# Substitutions in a nanobody modelled against a bacterial anti-sigma factor antagonist

The surface covered by the starting nanobody lay across helices and neighbouring loops of a bacterial anti-sigma factor antagonist. It combined a nonpolar patch of methionine, leucine and valine with a polar stretch of tyrosine, threonine and serine, and a nearby arginine. All structures and effects on binding described here were computed rather than measured.

Target sequence: MEMTILRRNDRNGVVVAFLKGIVDGESAQMFEKKIIDLIAQEDKFFIINMSETEYITSAGLRSFLVIGKLLRGRRGRIAVSNFNESVGEVFKMMNFDSLFAMYTTEEEALGAICSPGPETTVY

Starting nanobody: EVQLVESGGGLVQAGGSLRLSCVASGITLSENLLAWYRQPPGNERDWVATILDDLTSYADSVKGRFTVSRDNAKNTLYLQMNSLEPEDTATYYCWDFDSKIWGQGTLVTVSS

This is the structural model for those sequences.
């Protein structure tokens, strides 16, 4: 699994993370640790672009749970974009759409994160 | 070799309760995404419930009546089914997301 981090300074400093390949036990830990480190440095708004994510395991799903819970306590947000059908189905099955904002494209996710509105976290 | 074995099915009157069990061997279920599915006679397999860590999710048709849980010490997944209806008649399967392995199924028949 390869991970690329971009900061959208033109969009309120939103962090965009790209996950390429398979999010499994070892790579899930790397992803989780990196995001937690960024949260510790006061980043609050994240988009996980999964356009090149082929597959996710239970370990990867657990990392999303950990990150989502941590950001909820800090009034932060995490959104997921560009997921394939397989990933989208498991996110829906786990009721992750009540925990994370899910969007078809990164641009939709950016628009939503930057919009005024109530901070509603589905927990 | 990974195996999932369901048990606890049987004939029950409408309004009754059953607890299904799914015992795993060859894998440790404690950290896995696990699900229950059911296949009504002559129909396709339908999702029923999912568990990952403390997060559970249910199909609308079973919410409030069914509870999924697990016992990590026994490497066993459970489905507690209450207020059973004839429409719940099906073969129930457990499923492990990571291995993609299905159990053999256990038949539940709910009579009116």
């Amino acid at each position: 699994m390869e991970m690329t981090i971009l900061r959208r300074n033109d969009r309120n400093g939103v962090v965009v993370a790209f996950l390429k390949g398979i999010v499994d036990g070892e790579s899930a830990q790397m992803f989780e640790k990196k995001i937690i480190d960024l949260i510790a440095q006061e980043d609050k708004f994240f988009i996980i672009n999964m356009s090149e994510t082929e597959y996710i395991t239970s370990a990867g799903l657990r990392s999303f749970l950990v990150i989502g819970k941590l950001l909820r306590g800090r009034r932060g947000r995490i959104a997921v974009s560009n997921f394939n059908e397989s990933v989208g189905e498991v996110f829906k099955m786990m009721n992750f759409d009540s925990l994370f904002a899910m969007y078809t494209t990164e641009e939709e996710a950016l628009g939503a994160i930057c919009s005024p509105g109530p901070e509603t976290t589905v927990y | 070799e990974v195996q999932l074995v369901e048990s606890g099915g049987g004939l029950v009157q409408a309004g009754g309760s059953l607890r299904l069990s799914c015992v795993a061997s060859g894998i440790t279920l404690s950290e896995n995404l696990l699900a229950w599915y059911r296949q009504p006679p002559g129909n396709e397999r339908d999702w029923v419930a999912t568990i990952l860590d403390d997060l559970t999710s249910y199909a609308d048709s079973v919410k409030g009546r069914f509870t999924v849980s697990r016992d990590n010490a026994k490497n066993t997944l459970y489905l507690q089914m209450n207020s059973l209806e004839p429409e719940d008649t099906a073969t129930y399967y457990c499923w492990d997301f990571d291995s993609k392995i299905w159990g053999q199924g256990t038949l539940v028949t709910v009579s009116s």

Numbering is sequential along each chain, not by an antibody scheme, and all substitutions were in the binder. Initially, the binder's CDR1 loop met target Ser58, Arg62 and Met94, CDR2 lay over the region around target Met93 and Met94, and CDR3 reached target Tyr55 through Ser58. Each variant was built from and compared with the current lead, the best design up to that point.

## 1. Phe97 to His

Phe97, in CDR3, packed against target Tyr55, Thr57, Leu61 and Val90. The predicted outcome of changing it to His was a gain of affinity, and this variant became the current lead. His97 gave up target Leu61 but kept the other packing, adding hydrogen bonds to target Tyr55 and the Ile56 backbone. Binder Leu52 lost contact with target Leu61 and Arg62. The imidazole probably suited this partly polar site because it could both pack and hydrogen-bond.

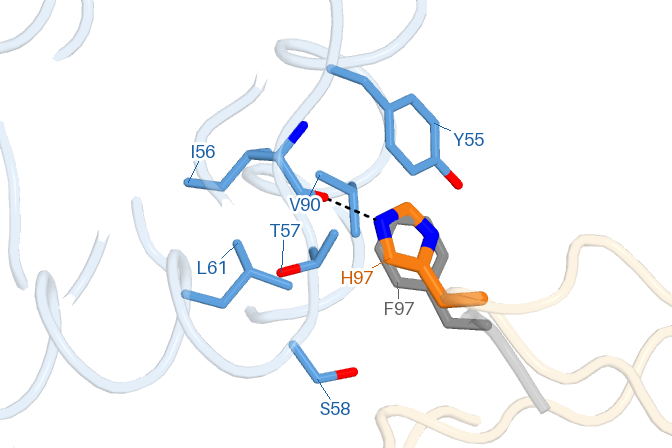
Phe97 to His beside target Tyr55, Ile56, Thr57 and Val90, with the old side chain gray, the new one orange and target residues blue. Only one of the repeated predictions is pictured each time, with dashes for its possible hydrogen bonds; the text goes by what most predictions agree on, which may be fewer bonds.

## 2. Glu31 to Gly and Asn32 to Leu

In CDR1, Glu31 hydrogen-bonded to target Arg62 through its backbone, while Asn32 only grazed target Ser58. The variant's predicted affinity was roughly maintained, and the lead was kept. Both new residues made only marginal contact, while binder Leu52 and Asp53 gained packing on target Arg62, possibly compensating for the lost bond.

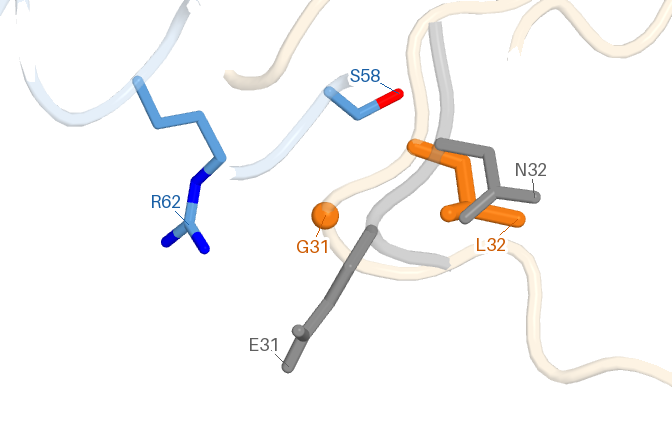
Glu31 to Gly and Asn32 to Leu near target Ser58 and Arg62.

## 3. Asp98 to Leu

Asp98, in CDR3, packed on target Thr57 and Ser58 and hydrogen-bonded to the serine's backbone and side chain. Following its replacement with Leu, the complex showed severely impaired predicted binding. No reliable binding geometry emerged. A carboxylate can accept hydrogen bonds from both an amide and a hydroxyl, whereas the similarly sized leucine side chain accepts none, so a polar anchor was probably lost.

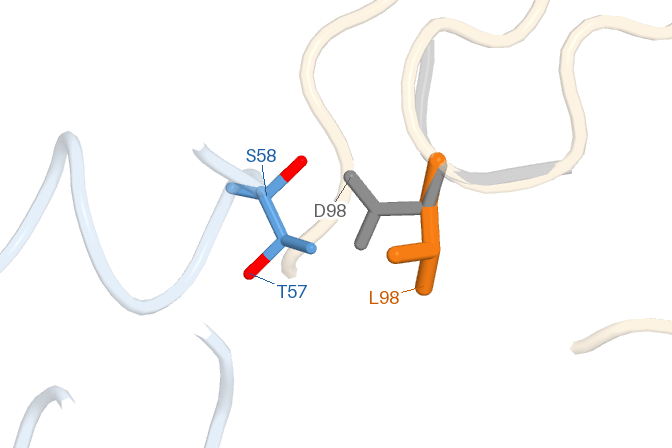
Asp98 to Leu, overlaid on the lead's pose, with target Thr57 and Ser58.

## 4. Glu31 to Ser and Leu33 to Phe

The backbones of Glu31 and Leu33, both in CDR1, hydrogen-bonded to target Arg62 and Ser58, respectively, and Leu33 packed on target Met94. Predicted affinity decreased relative to the current lead. Both bonds survived, and Phe33 also reached target Leu61, Val90 and Met93. The ring may have crowded this patch, although the two substitutions were not separated.

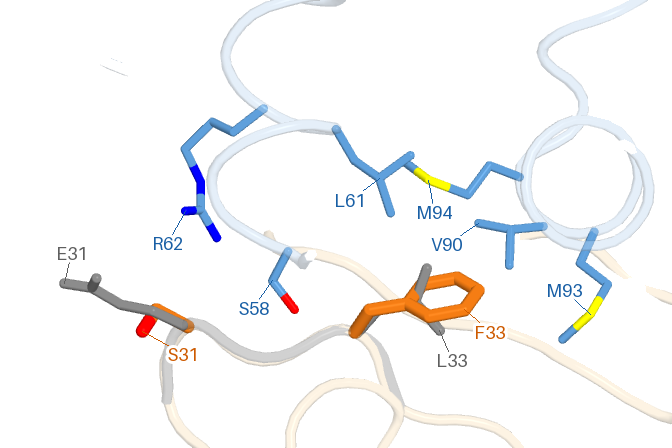
Leu33 to Phe and Glu31 to Ser with target Ser58, Leu61, Arg62 and Met94.

## 5. His97 to Leu

His97 packed on target Tyr55, Thr57 and Val90 and hydrogen-bonded to Tyr55 and Ile56. For the Leu variant, the predicted outcome was a loss of affinity. Leu97 retained the packing and its backbone bond to target Tyr55, but lost the side-chain hydrogen bonds. As with phenylalanine, nonpolar contact alone appeared to serve this site less well.

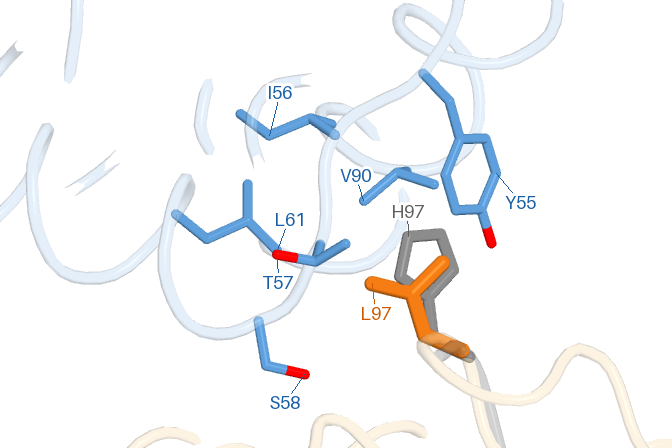
His97 to Leu beside target Tyr55, Ile56, Thr57 and Val90.

## 6. Ser57 to Ala

Ser57, in CDR2, hydrogen-bonded to the backbone of target Met93. The Ala variant's computed affinity was essentially maintained, and the lead stood. Ala57 packed on target Met94 and Asn95, while binder Thr50 picked up a bond to the Met93 backbone, which may have made the serine hydroxyl dispensable.

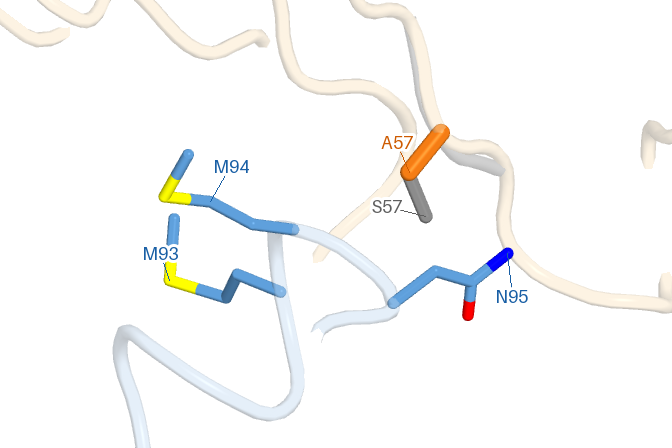
Ser57 to Ala beside target Met93, Met94 and Asn95.

## 7. Leu52 to Lys

Leu52, in CDR2, rested against target Met94. Following the change to Lys, modelled binding was greatly impaired. Lys52 touched target Ser58 and Met94, and binder Glu31 lost its backbone bond to target Arg62. Lysine probably fitted the leucine's space poorly, and it brought a positive charge near both a nonpolar patch and an arginine.

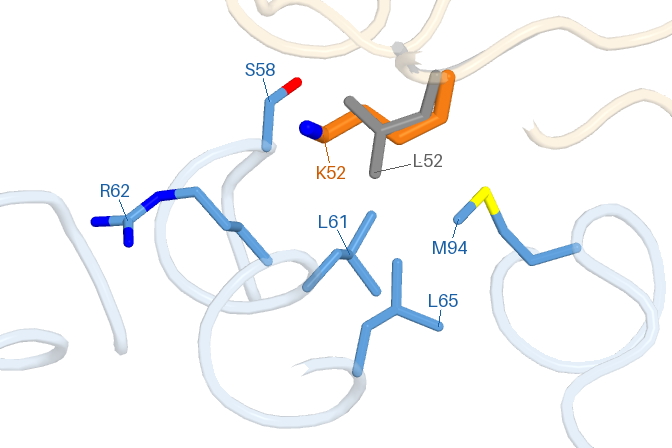
Leu52 to Lys with target Ser58, Arg62 and Met94.

## 8. Leu33 to Pro, Thr50 to Leu and Lys100 to Leu

Leu33 contacted target Ser58 and Met94, Thr50 in CDR2 packed on target Met93, and Lys100 in CDR3 lay against target Tyr55. Predicted affinity fell far below that of the current lead. The binder could not be placed with confidence. Proline lacks a backbone amide hydrogen and may have disrupted the bond to target Ser58, but any of the three substitutions could have contributed.

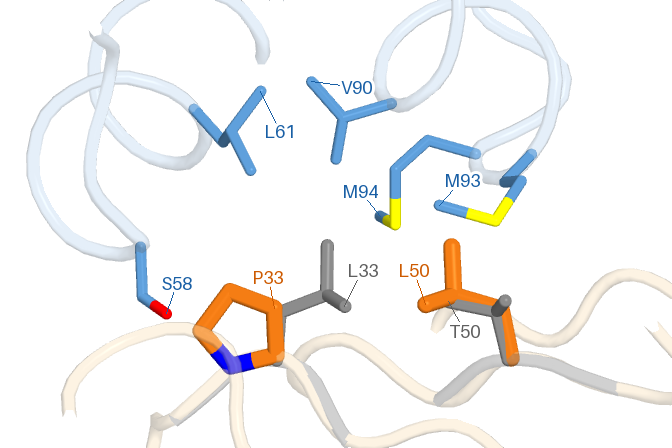
Leu33 to Pro and Thr50 to Leu, overlaid on the lead's pose, with target Ser58, Met93 and Met94.

## 9. Glu31 to Gly

Glu31, whose backbone bonded to target Arg62, was here replaced alone. The predicted outcome was no appreciable change in affinity, so the lead retained Glu31. Gly31 made the same bond, suggesting that this position acted mainly through its backbone.

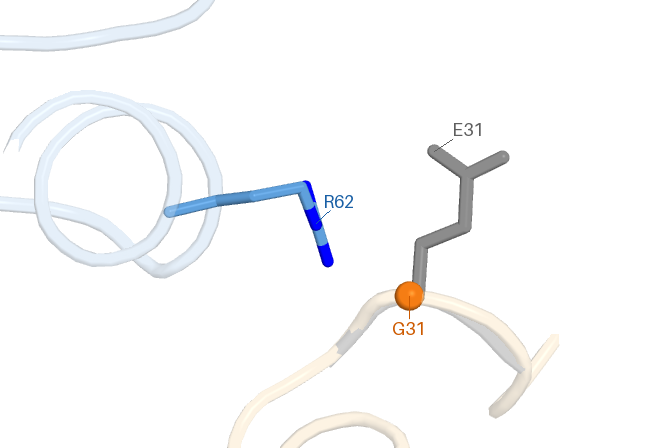
Glu31 to Gly beside target Arg62.

## 10. Leu33 to Ile, Leu55 to Phe and Lys100 to Leu

Leu33 met target Ser58 and Met94, Leu55 in CDR2 packed on target Leu65 and Met94, and Lys100 touched target Tyr55. The variant's predicted affinity decreased sharply. No dependable pose was available to explain the loss. Lys100 to Leu was shared with variant 8, which made it a suspect without isolating its effect.

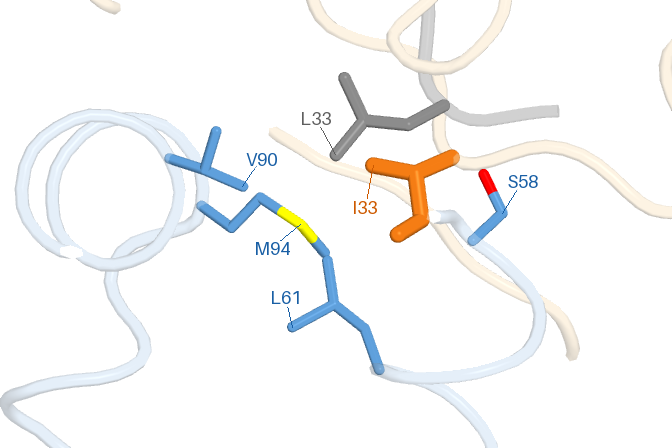
Leu33 to Ile with target Ser58, Leu61, Val90 and Met94.

## 11. Ser57 to Phe, His97 to Phe and Ser99 to Glu

Ser57 bonded to the target Met93 backbone, His97 bonded to target Tyr55 and Ile56, and Ser99 in CDR3 had no consistent target contact. Following these substitutions, predicted binding was heavily impaired. The binder's placement was uncertain. Both phenylalanines removed hydrogen-bonding side chains, a plausible cost, though the added glutamate could also have mattered.

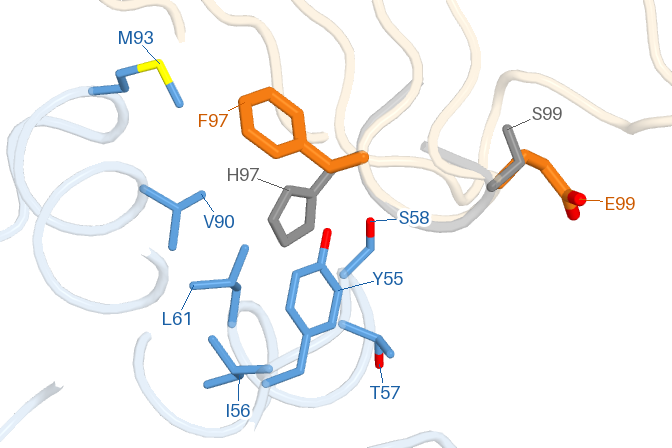
His97 to Phe and Ser99 to Glu, overlaid on the lead's pose, with target Tyr55, Ile56, Thr57 and Val90.

## 12. Leu52 to Ala, Ser57 to Gly and Lys100 to Met

Leu52 packed on target Met94, Ser57 bonded to the target Met93 backbone, and Lys100 packed on target Tyr55. Computed affinity dropped steeply relative to the current lead. The model settled on no trustworthy arrangement. Trimming two CDR2 side chains may have left the methionines poorly covered, but this could not be separated from the loss of charge at position 100.

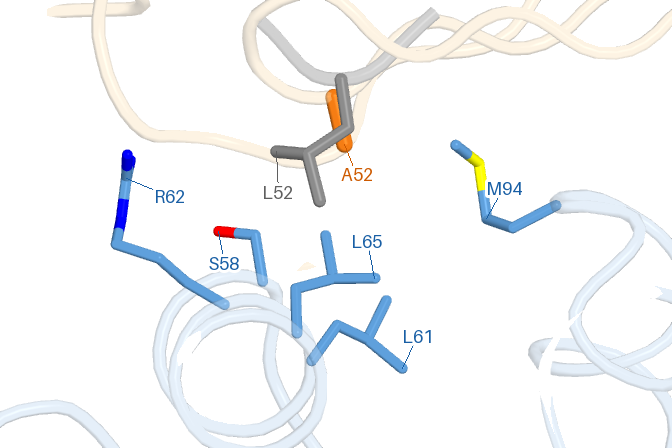
Leu52 to Ala with target Leu61, Arg62 and Met94.

## 13. Leu55 to Trp and Lys100 to Arg

Leu55 lay against target Leu65 and Met94, and Lys100 against target Tyr55. The predicted outcome was a gain of affinity, and both substitutions were carried forward. Trp55 kept the leucine's contacts, reached target Lys69 and Leu99, and hydrogen-bonded to the Met94 backbone. Arg100 stayed on target Tyr55, and binder Leu52 regained target Leu61 and Arg62. Either the broader indole or a guanidinium group lying against the tyrosine ring could have helped.

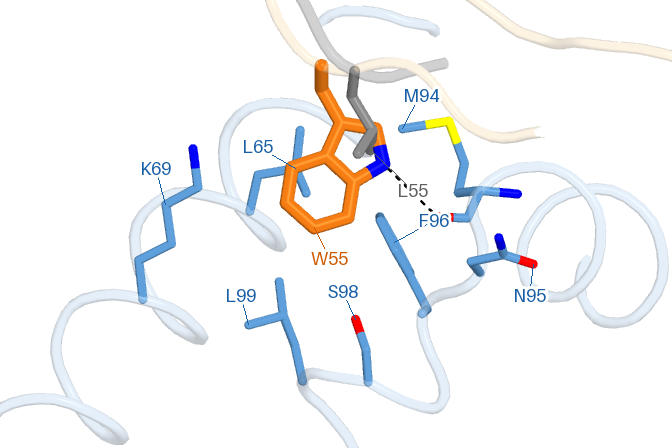
Leu55 to Trp with target Leu65, Lys69, Met94 and Leu99.

## 14. Ala35 to Val, Trp55 to Ile and Ser57 to Asn

Ala35, in CDR1, scarcely reached target Met93. Trp55 spanned target Leu65, Lys69, Met94 and Leu99, while Ser57 bonded to the target Met93 backbone and packed on Met94 and Asn95. The variant's predicted affinity increased, making it the current lead. Val35 now packed on target Met93, Ile55 touched only Met94, and Asn57 kept the bond to Met93. Closer packing around that methionine may have outweighed the lost tryptophan contacts, although no substitution could be credited individually.

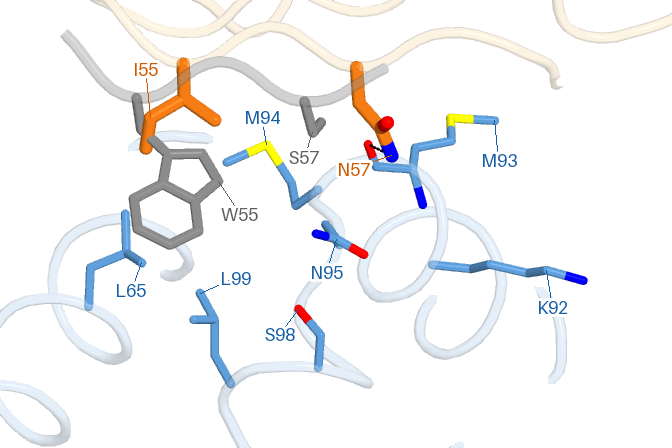
Trp55 to Ile and Ser57 to Asn with target Leu65, Met93, Met94 and Asn95.

## 15. Leu52 to Ile

Leu52 now packed on target Arg62 and Met94. Following the change to its isomer, the complex showed markedly impaired predicted binding. Ile52 kept both contacts and added target Ser58, but binder Tyr37, in the framework, lost target Met93, and binder Ile55 lost target Met94. Branching closer to the backbone may have shifted the binder on the methionines, suggesting that shape mattered here as well as hydrophobicity.

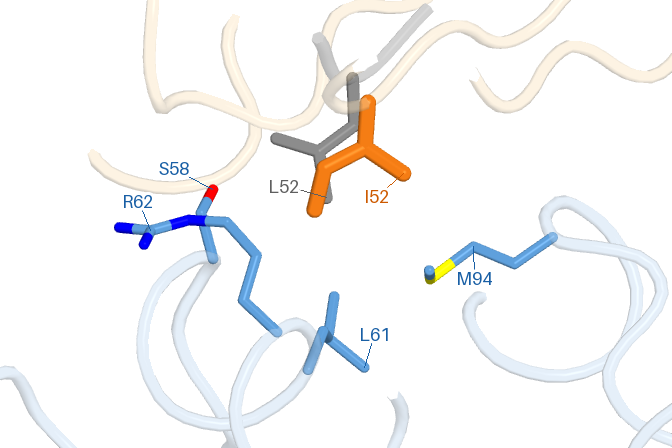
Leu52 to Ile with target Ser58, Arg62 and Met94.

## 16. Leu33 to Val and Asn57 to Leu

Leu33 bonded to target Ser58 and packed on Met94, while Asn57 bonded to the target Met93 backbone. Predicted affinity was far lower than that of the current lead. Val33 preserved the leucine's contacts, whereas Leu57 exchanged the hydrogen bond for packing on target Met94 and Asn95. Binder Tyr37 and Ile55 again lost their methionine contacts. A shorter side chain at 33, a bulky nonpolar one at 57, or both may have been responsible.

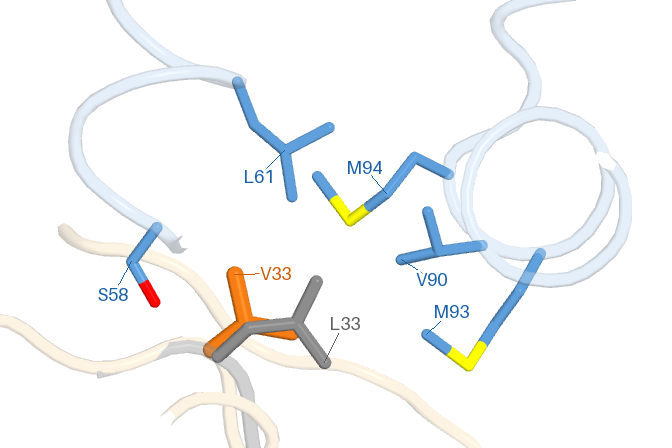
Leu33 to Val with target Ser58, Leu61 and Met94.

## 17. Leu33 to Ile

Leu33, in contact with target Ser58 and Met94, was here changed alone. The predicted outcome was little or no change in affinity, and the lead was retained. Ile33 kept the backbone bond and packed on target Ser58, Leu61 and Met94. This position apparently accepted either isomer, so the isoleucine alone was unlikely to explain variant 10.

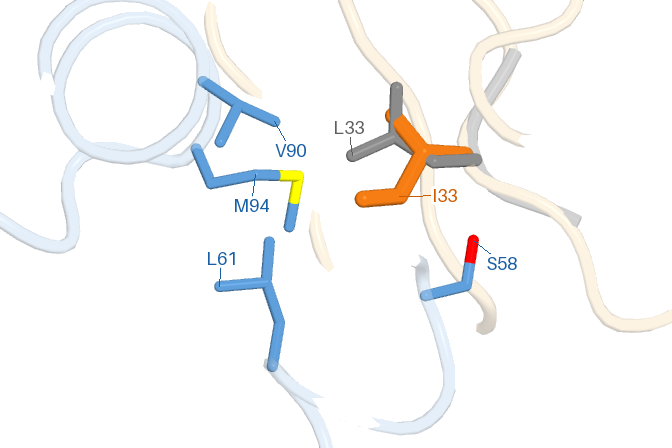
Leu33 to Ile beside target Ser58, Leu61 and Met94.

## 18. Leu33 to Tyr

Leu33 supplied a backbone bond to target Ser58 and side-chain packing on Met94. The Tyr variant's modelled affinity decreased. Tyr33 kept both and reached target Leu61, but binder Tyr37 and Ile55 lost contact with target Met93 and Met94, respectively. Together with the phenylalanine in variant 4, this suggested that an aromatic ring was too bulky here.

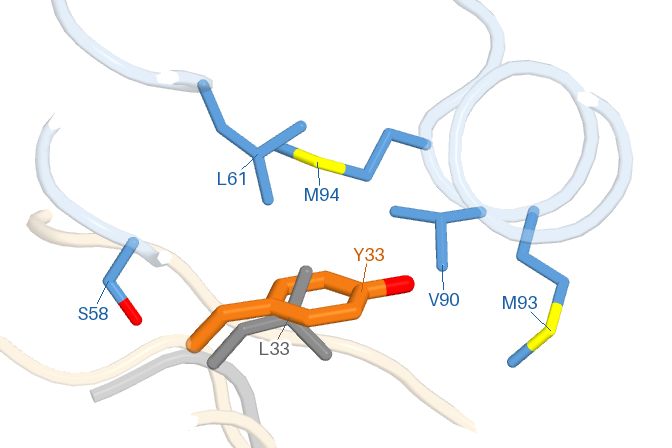
Leu33 to Tyr with target Ser58, Leu61, Met93 and Met94.

## 19. Glu31 to Asp

In the current lead, Glu31 formed both a backbone hydrogen bond and a salt bridge with target Arg62. Following the change to Asp, predicted binding was about the same, and the lead was kept. The shorter side chain lost the salt bridge while the backbone bond remained, implying that the ion pair contributed little.

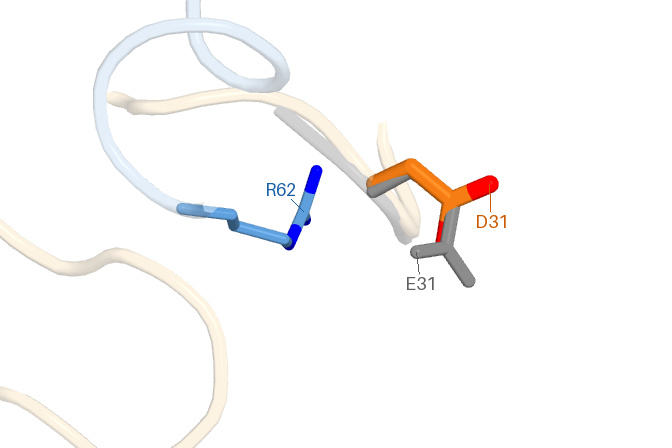
Glu31 to Asp beside target Arg62.

## The best design and what the target favors

Variant 14 was the best design overall, with a confidently modelled interface and predicted binding far better than the starting nanobody's. It carried Ala35 to Val, Leu55 to Ile, Ser57 to Asn, Phe97 to His and Lys100 to Arg.

Final sequence: EVQLVESGGGLVQAGGSLRLSCVASGITLSENLLVWYRQPPGNERDWVATILDDITNYADSVKGRFTVSRDNAKNTLYLQMNSLEPEDTATYYCWDHDSRIWGQGTLVTVSS

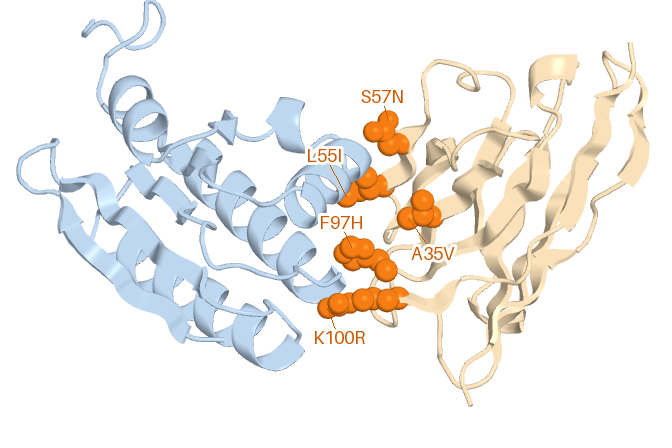
The whole final complex, with the target pale blue, the binder pale orange and side chains that differ from the start shown as orange spheres.

Along target Tyr55 to Ser58, the predictions favored hydrogen-bonding side chains in CDR3: histidine at binder position 97 and aspartate at 98. Arginine or lysine at 100 was compatible with target Tyr55. Nonpolar residues there appeared only in poorly ranked combinations, so the case against them remained indirect.

Around target Met93 and Met94, the predictions favored well-fitted nonpolar packing: leucine at binder position 52 and leucine or isoleucine at 33, supported in the best design by Val35, Tyr37, Trp47, Thr50 and Ile55. Position 55 varied among successive leads, while 57 accommodated serine, alanine or asparagine. Position 31, facing target Arg62, tolerated both shortening and loss of its charge.

The predictions argued against nonpolar replacements at binder positions 97 and 98, lysine or isoleucine at 52, aromatic rings at 33 and, less certainly, large nonpolar side chains at 57. On this surface, matching shape and hydrogen-bonding groups appeared to matter more than adding contacts.